# Fitting a nanobody to a helical tRNA-binding arm

The surface this nanobody covered was a helical face with a greasy middle and charged side chains around it. It belonged to a valyl-tRNA synthetase tRNA-binding arm domain-containing protein from Oceanospirillaceae, possibly as one domain of a larger chain. All structures and binding outcomes here were predicted by computer, and none came from an assay.

Target sequence: MSVTDHAQHITHLQAELARLDDEINRIANKLNNAGFINRVPAALIEKEQKKMAGFQKLQAQIQQKISQANSD

Starting nanobody: QVQLQESGGGLVQAGGSLRLSCAASGRTDGTYTMGWFRQAPGKEREFVAAVLLIIDTTYNADSVKGRFTISRDNAKNTVSLQMNSLKPEDTAVYYCAAGLSVDYDADDFDYWGQGTQVTVSS

The predicted pose of the binder on its target:
Amino acid sequence: MSVTDHAQHITHLQAELARLDDEINRIANKLNNAGFINRVPAALIEKEQKKMAGFQKLQAQIQQKISQANSD
Amino acid sequence: QVQLQESGGGLVQAGGSLRLSCAASGRTDGTYTMGWFRQAPGKEREFVAAVLLIIDTTYNADSVKGRFTISRDNAKNTVSLQMNSLKPEDTAVYYCAAGLSVDYDADDFDYWGQGTQVTVSS
């Protein structure tokens, strides 16, 4: 992988982290909305919470990949 | 919104090989993990292998390590499972799955194919 391709790969991963932040924020806003929370079944709320946790775990793995690419 | 189509199943003698393919179509912008599960009659569906698409990290279940290899073809939006050294115990319906999963719990996968039968005779 050339230096330019390496930098493009890291930039792509950083963009994916930012996109996942947007997904997490969308779920967090939904979970902070009393209208939503009071209208939907507990099972749907639990599904949203699990999805947010999944995005956070994926971000951690992407961060690890970026750290590996930046070190020996 | 994602449609998954498996192909490549069939009948093979023990020790043989098969290659399964899964083509994804539709809106794939929410799909972060693709993988394979299998289910034999009377058994629970079990994880076989998966790839995290953003970072190309692959994972295999212990029961298939060293024998099965998952790979992806970015140009075709396709994930393949190369199955070598097949045993009768590998006989099952194999399902392609897609979703968001980092621990490969079947409940994390929102999209599933119809399944393709793999039969390994002794």

Residues are numbered sequentially along each chain, not by an antibody scheme. The starting binder used all three of its complementarity-determining loops (CDRs). In CDR1, Tyr32 lay against target Leu20, Phe55 and Leu58. In CDR2, Ile54 met target Glu16 and Ile62, while Ile55 met Gln61, Ile62 and Lys65. In CDR3, Leu100 and Val102 flanked target Leu58, and Asp105 and Asp108 formed salt bridges with target Lys50.

## 1. Y32R, Y59V and S101G

Once Y32R, Y59V and S101G were in the sequence, predicted affinity was higher. Arg32 kept the tyrosine's contact with target Phe55, gave up Leu20 and Leu58, and formed salt bridges with Glu16 and Glu23. That pairing plausibly outweighed the like charge of target Arg19 nearby, though no mutation was tested alone.

Binder position 59 made no steady contact before or after, and Gly101 only grazed target Phe55. Elsewhere, binder Ile54 gained target Leu13, both CDR2 isoleucines reached Leu58, and binder Leu100 and Val102 lost some packing. This mutant became the running best.

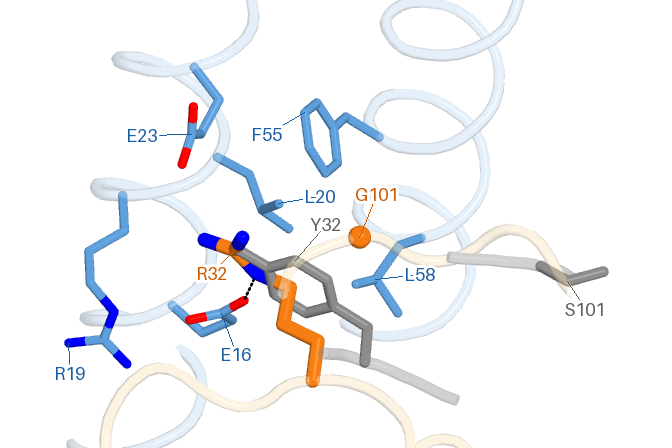
Y32R and S101G near target Glu16, Arg19, Glu23 and Phe55, with old side chains in gray, new ones in orange and target residues in blue. Throughout, dashed lines are the polar contacts of just the one model drawn; the text goes by what most predictions agree on, which may be fewer bonds.

## 2. R32K, L52G and I54L

The binder was changed by R32K, L52G and I54L, and a large impairment of predicted binding followed. The mutant could not be placed reliably on the target, so its contacts were unknown. Lysine kept the charge of Arg32 but lacked its broad, hydrogen-bonding tip. Glycine removed a side chain that had leaned on target Leu58, and leucine altered the branching of binder Ile54, which had met target His12, Leu13, Glu16 and Leu58. Any of these could have mattered, and none was kept.

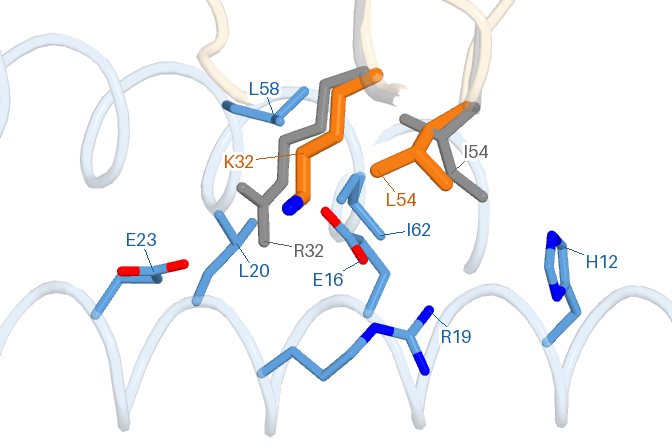
R32K and I54L laid onto the earlier pose, near target His12, Glu16, Glu23 and Leu58.

## 3. I54T and I55G

In the I54T and I55G variant, predicted recognition of the target was far poorer, and no trustworthy complex emerged. Both binder isoleucines had covered target Leu58, with Ile55 also reaching Gln61 and Lys65. A small polar threonine beside a glycine probably left too little hydrophobic surface. The running best stood.

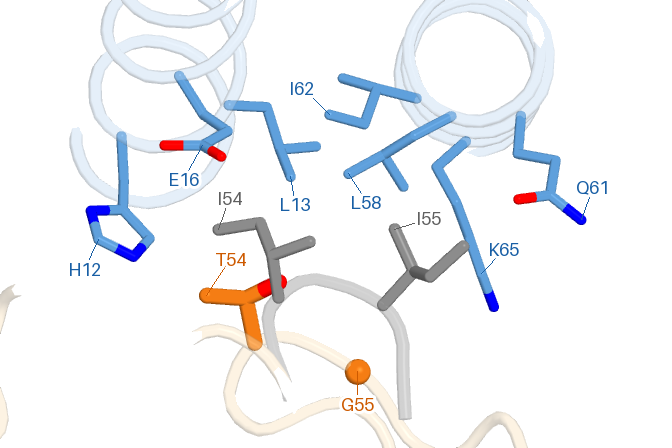
I54T and I55G laid onto the earlier pose, near target Leu13, Leu58, Gln61 and Lys65.

## 4. R32L and D108S

R32L in the binder's CDR1, with D108S in CDR3, greatly weakened predicted binding and left the docking uncertain. Leucine could not replace the salt bridges to target Glu16 and Glu23. Binder Asp108 had by then only brushed target Lys47, making the arginine the likelier loss. Both mutations were dropped.

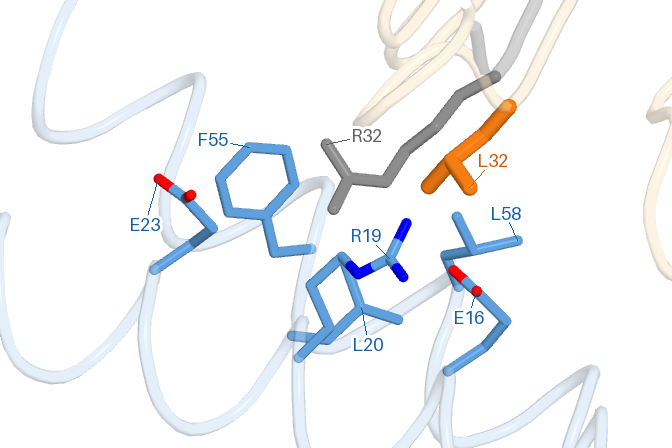
R32L among target Glu16, Leu20, Glu23 and Phe55.

## 5. I54M and V102G

The binder with I54M and V102G was predicted to underperform the running best by a wide margin, with no dependable binding mode. Methionine put a flexible chain where a compact isoleucine had met target Leu13 and Leu58. Glycine removed the valine that now rested against target Gly54 and Phe55. Either could have loosened the hydrophobic fit, and neither was retained.

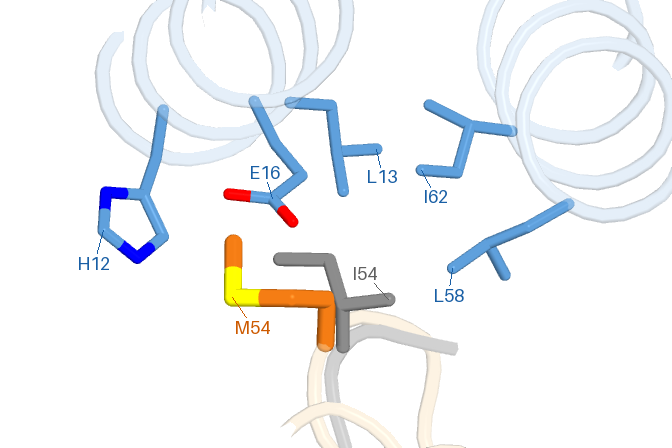
I54M beside target His12, Leu13, Glu16 and Leu58.

## 6. R32E and I54V

With R32E and I54V in the sequence, computed affinity was much lower and the binder's position was unresolved. Glutamate reversed the charge facing target Glu16 and Glu23, presumably turning attraction into repulsion. Valine also shortened the binder's reach toward target Leu13 and Leu58. The mutant was set aside.

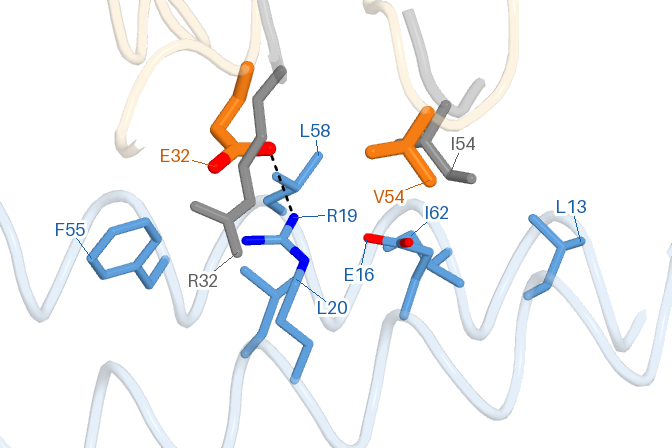
R32E and I54V near target Leu13, Glu16, Arg19 and Leu58.

## 7. R32H, I54T and L100F

The binder received R32H, I54T and L100F. What followed was a steep fall in predicted binding, without a credible complex. Histidine, shorter than arginine and mostly neutral, seemed a poor partner for the target's glutamates, and threonine again made binder position 54 more polar. Leu100 had only skimmed target Phe55, and the effect of a ring there could not be separated out. Nothing was carried forward.

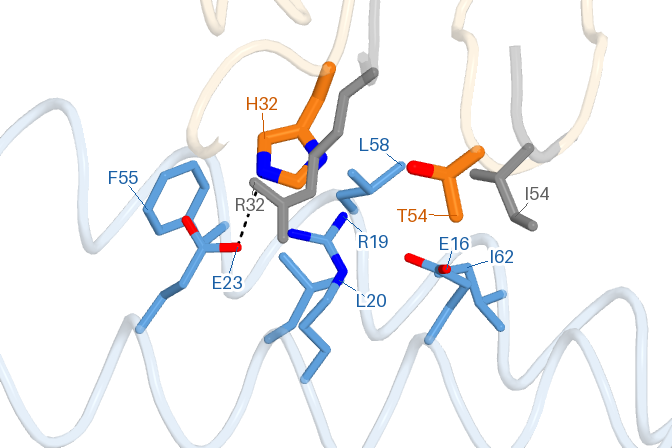
R32H and I54T near target Glu16, Glu23, Phe55 and Leu58.

## 8. R32Y and L100D

In the R32Y and L100D variant, modelled recognition was much poorer, with no settled orientation. Tyrosine had supported an interface in the starting design, so its return did not obviously explain so large a drop. Giving up the salt bridges while placing an aspartate near the target's hydrophobic Phe55 may have been too costly in combination. The running best was unchanged.

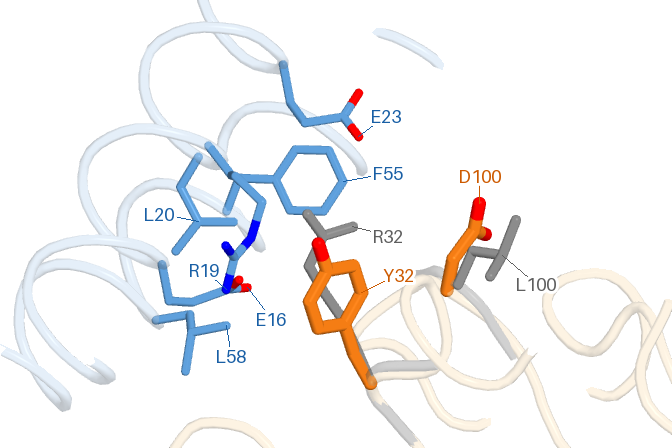
R32Y and L100D laid onto the earlier pose, near target Glu16, Glu23, Phe55 and Leu58.

## 9. L100R and D103I

L100R and D103I, both in the binder's CDR3, strengthened predicted binding. Arg100 touched target Phe55 as lightly as leucine had. The visible change was at position 103, where aspartate had only grazed target Lys50 and Lys51 but isoleucine nestled against both. Lysine has a long hydrocarbon stem beneath its charged tip, which can suit a hydrophobic neighbour.

Binder Asp105 also gained a salt bridge to target Lys47, and Arg32 added packing against Leu20 and Glu23. The contacts pointed toward D103I, though they could not exclude a role for L100R. Both entered the new running best.

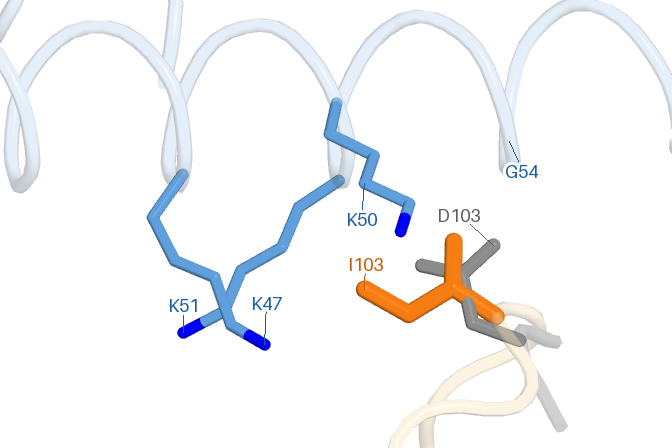
D103I beside target Lys47, Lys50, Lys51 and Gly54.

## 10. L52G and D107L

The binder with L52G and D107L fell far short of the running best in predicted binding and could not be docked with confidence. Leu107 could not maintain the aspartate's salt bridge to target Lys47. Binder Leu52 had only fringe contact with target Leu58 and Gln61, but glycine may have made CDR2 floppier. Neither change was kept.

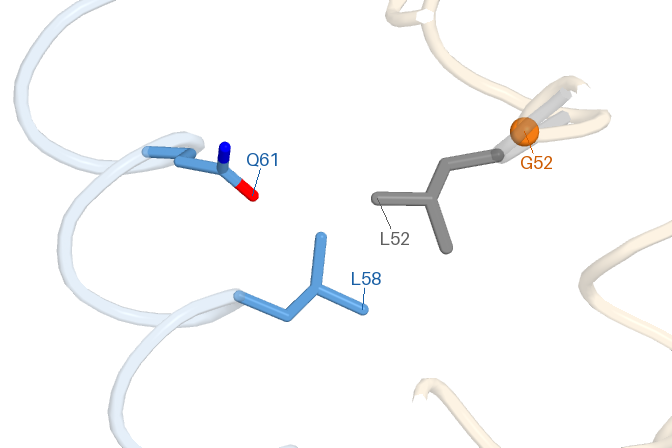
L52G laid onto the earlier pose, near target Leu58 and Gln61.

## 11. R32M and D107G

Once R32M and D107G were in place, expected affinity was far lower and no reliable arrangement appeared. Methionine could mimic the arginine's stem against target Leu20 and Phe55, but not its charge. With the binder's link to target Lys47 through Asp107 also removed, charge pairing probably suffered on both sides of the patch. The mutant was discarded.

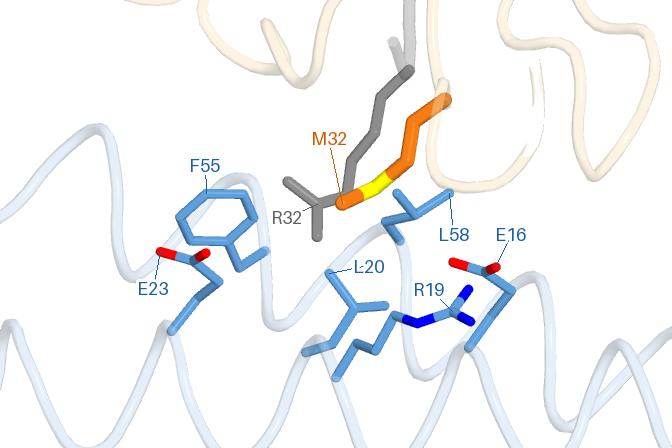
R32M among target Glu16, Leu20, Glu23 and Phe55.

## 12. L52P and D107F

The binder was altered by L52P and D107F, and predicted binding was severely impaired, leaving its placement in doubt. Proline may have distorted the CDR2 backbone near target Leu58, while phenylalanine offered no negative charge to target Lys47. Because every substitution at binder position 52 came with other mutations, its own importance remained unclear. The running best held.

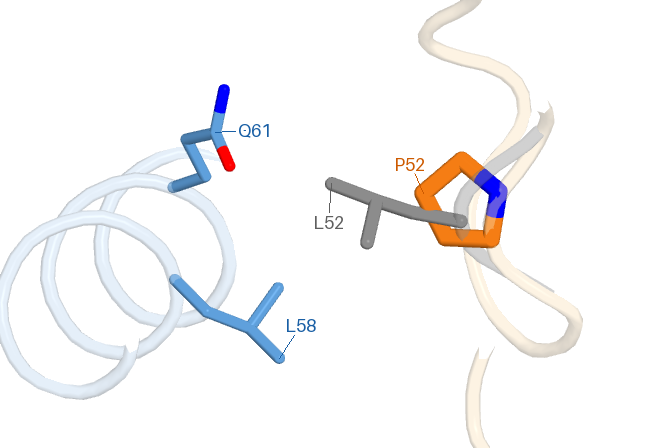
L52P laid onto the earlier pose, near target Leu58 and Gln61.

## 13. R32S, I54Q and D105Q

In the R32S, I54Q and D105Q variant, computed recognition was far poorer, with no convincing fit. Serine was too short and uncharged to stand in for Arg32. Gln54 brought a polar group toward target Leu13 and Leu58, and Gln105 removed the charge paired with target Lys47 and Lys50. With every loop affected, no single cause stood out, and the mutant was dropped.

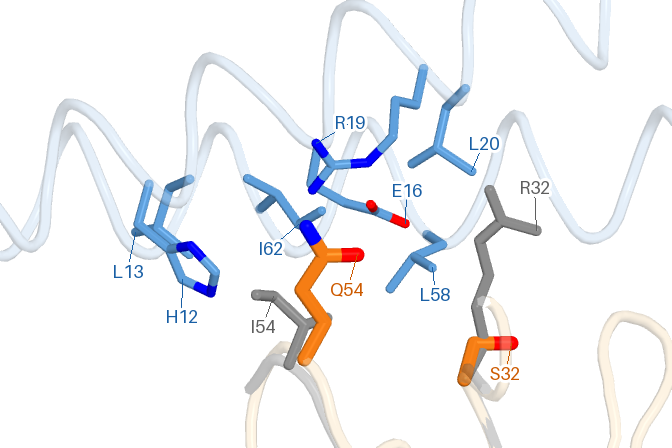
R32S and I54Q laid onto the earlier pose, near target Leu13, Glu16, Leu20 and Leu58.

## 14. I54G and D107N

I54G in the binder's CDR2, with D107N in CDR3, sharply weakened predicted binding and yielded no dependable structure for the complex. Glycine erased the side chain spanning target His12, Leu13, Glu16 and Leu58. Asparagine kept the shape of Asp107 without its attraction to target Lys47. Both losses plausibly contributed, and neither mutation was adopted.

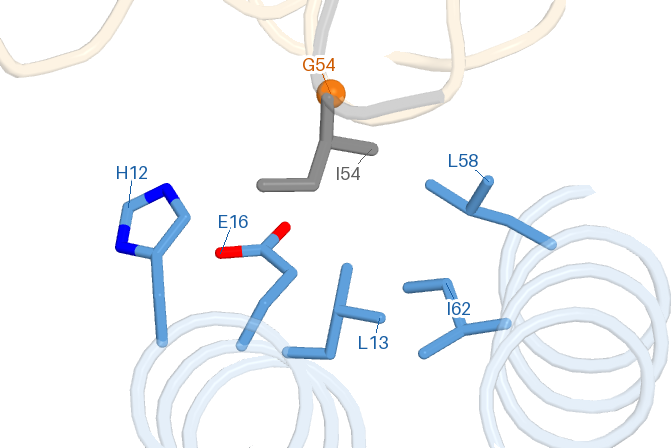
I54G laid onto the earlier pose, near target His12, Leu13, Glu16 and Leu58.

## 15. I55Y and I103H

The binder with I55Y and I103H was predicted to trail the running best badly, and its docking was uncertain. Tyrosine may have been too bulky for the isoleucine's spot against target Leu58, Gln61 and Lys65. Histidine offered a polar ring where Ile103 had lain along target Lys50 and Lys51. Both isoleucines stayed.

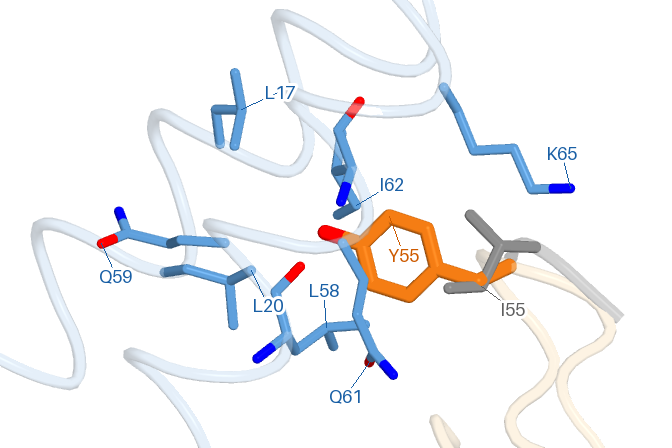
I55Y laid onto the earlier pose, near target Leu58, Gln61, Ile62 and Lys65.

## 16. R32N, T57I and D105N

With R32N, T57I and D105N in the sequence, predicted affinity was much lower and no clear binding mode remained. The asparagines removed the charges that had engaged target Glu16 and Glu23 on one side and Lys47 and Lys50 on the other. Binder Thr57 had only brushed target Gln61, so its replacement seemed the lesser suspect. None was retained.

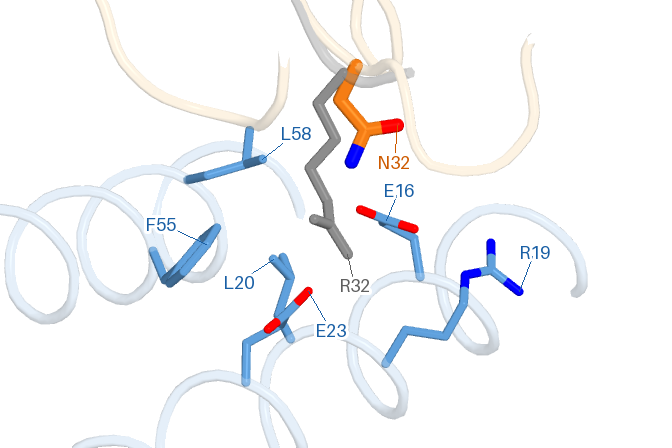
R32N laid onto the earlier pose, near target Glu16, Arg19, Glu23 and Phe55.

## 17. I55S, I103R and D108T

The binder took on I55S, I103R and D108T. The predicted consequence was a large loss of binding, with no trustworthy placement. Serine gave up hydrophobic cover over target Leu58, and Arg103 brought a positive charge toward target Lys50 and Lys51. Binder Asp108 had made only glancing contact with Lys51, so it probably mattered less. The running best stood.

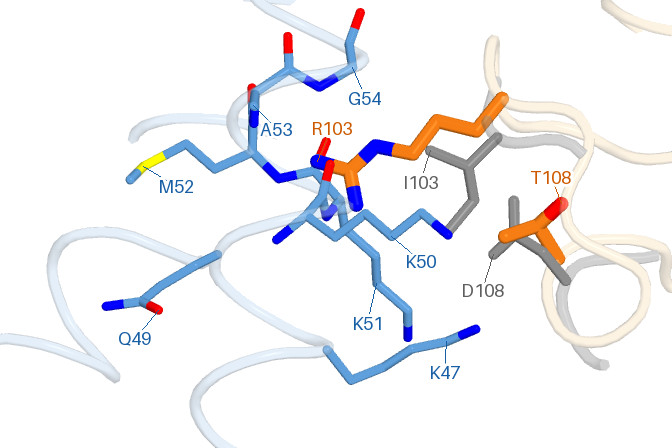
I103R and D108T laid onto the earlier pose, near target Lys47, Lys50 and Lys51.

## The best design and what the target wanted

The overall best was mutant 9, carrying Y32R, Y59V, L100R, S101G and D103I. Its predicted binding was far better than that of the starting design, although the modelled interface was only moderately confident.

Final nanobody: QVQLQESGGGLVQAGGSLRLSCAASGRTDGTRTMGWFRQAPGKEREFVAAVLLIIDTTVNADSVKGRFTISRDNAKNTVSLQMNSLKPEDTAVYYCAAGRGVIYDADDFDYWGQGTQVTVSS

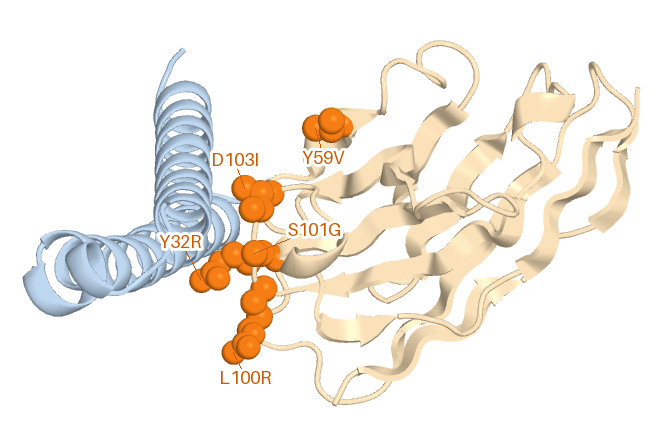
The whole final complex, with the target in pale blue, the binder in pale orange and side chains that differ from the start as orange spheres.

The predictions favored a hydrophobic centre with complementary charges on either side. At binder position 32 they favored arginine, whose tip paired with target Glu16 and Glu23 while it also lay against Leu20 and Phe55. On the other side, they favored aspartates at binder positions 105 and 107, facing the target's Lys47 and Lys50.

The packing came from branched hydrophobic side chains on the binder: Ile54 against target Leu13 and Leu58, Ile55 against Leu58, Gln61 and Lys65, Val102 over Gly54 and Phe55, and Ile103 along Lys50 and Lys51.

Since mutations always came in groups, the case for each position was an inference. Taken together, the predictions argued against replacing binder Arg32, even with lysine, neutralizing Asp105 or Asp107, shrinking or reshaping the hydrophobic residues of CDR2 and Val102, or pointing a positive charge from position 103 at the target's lysines.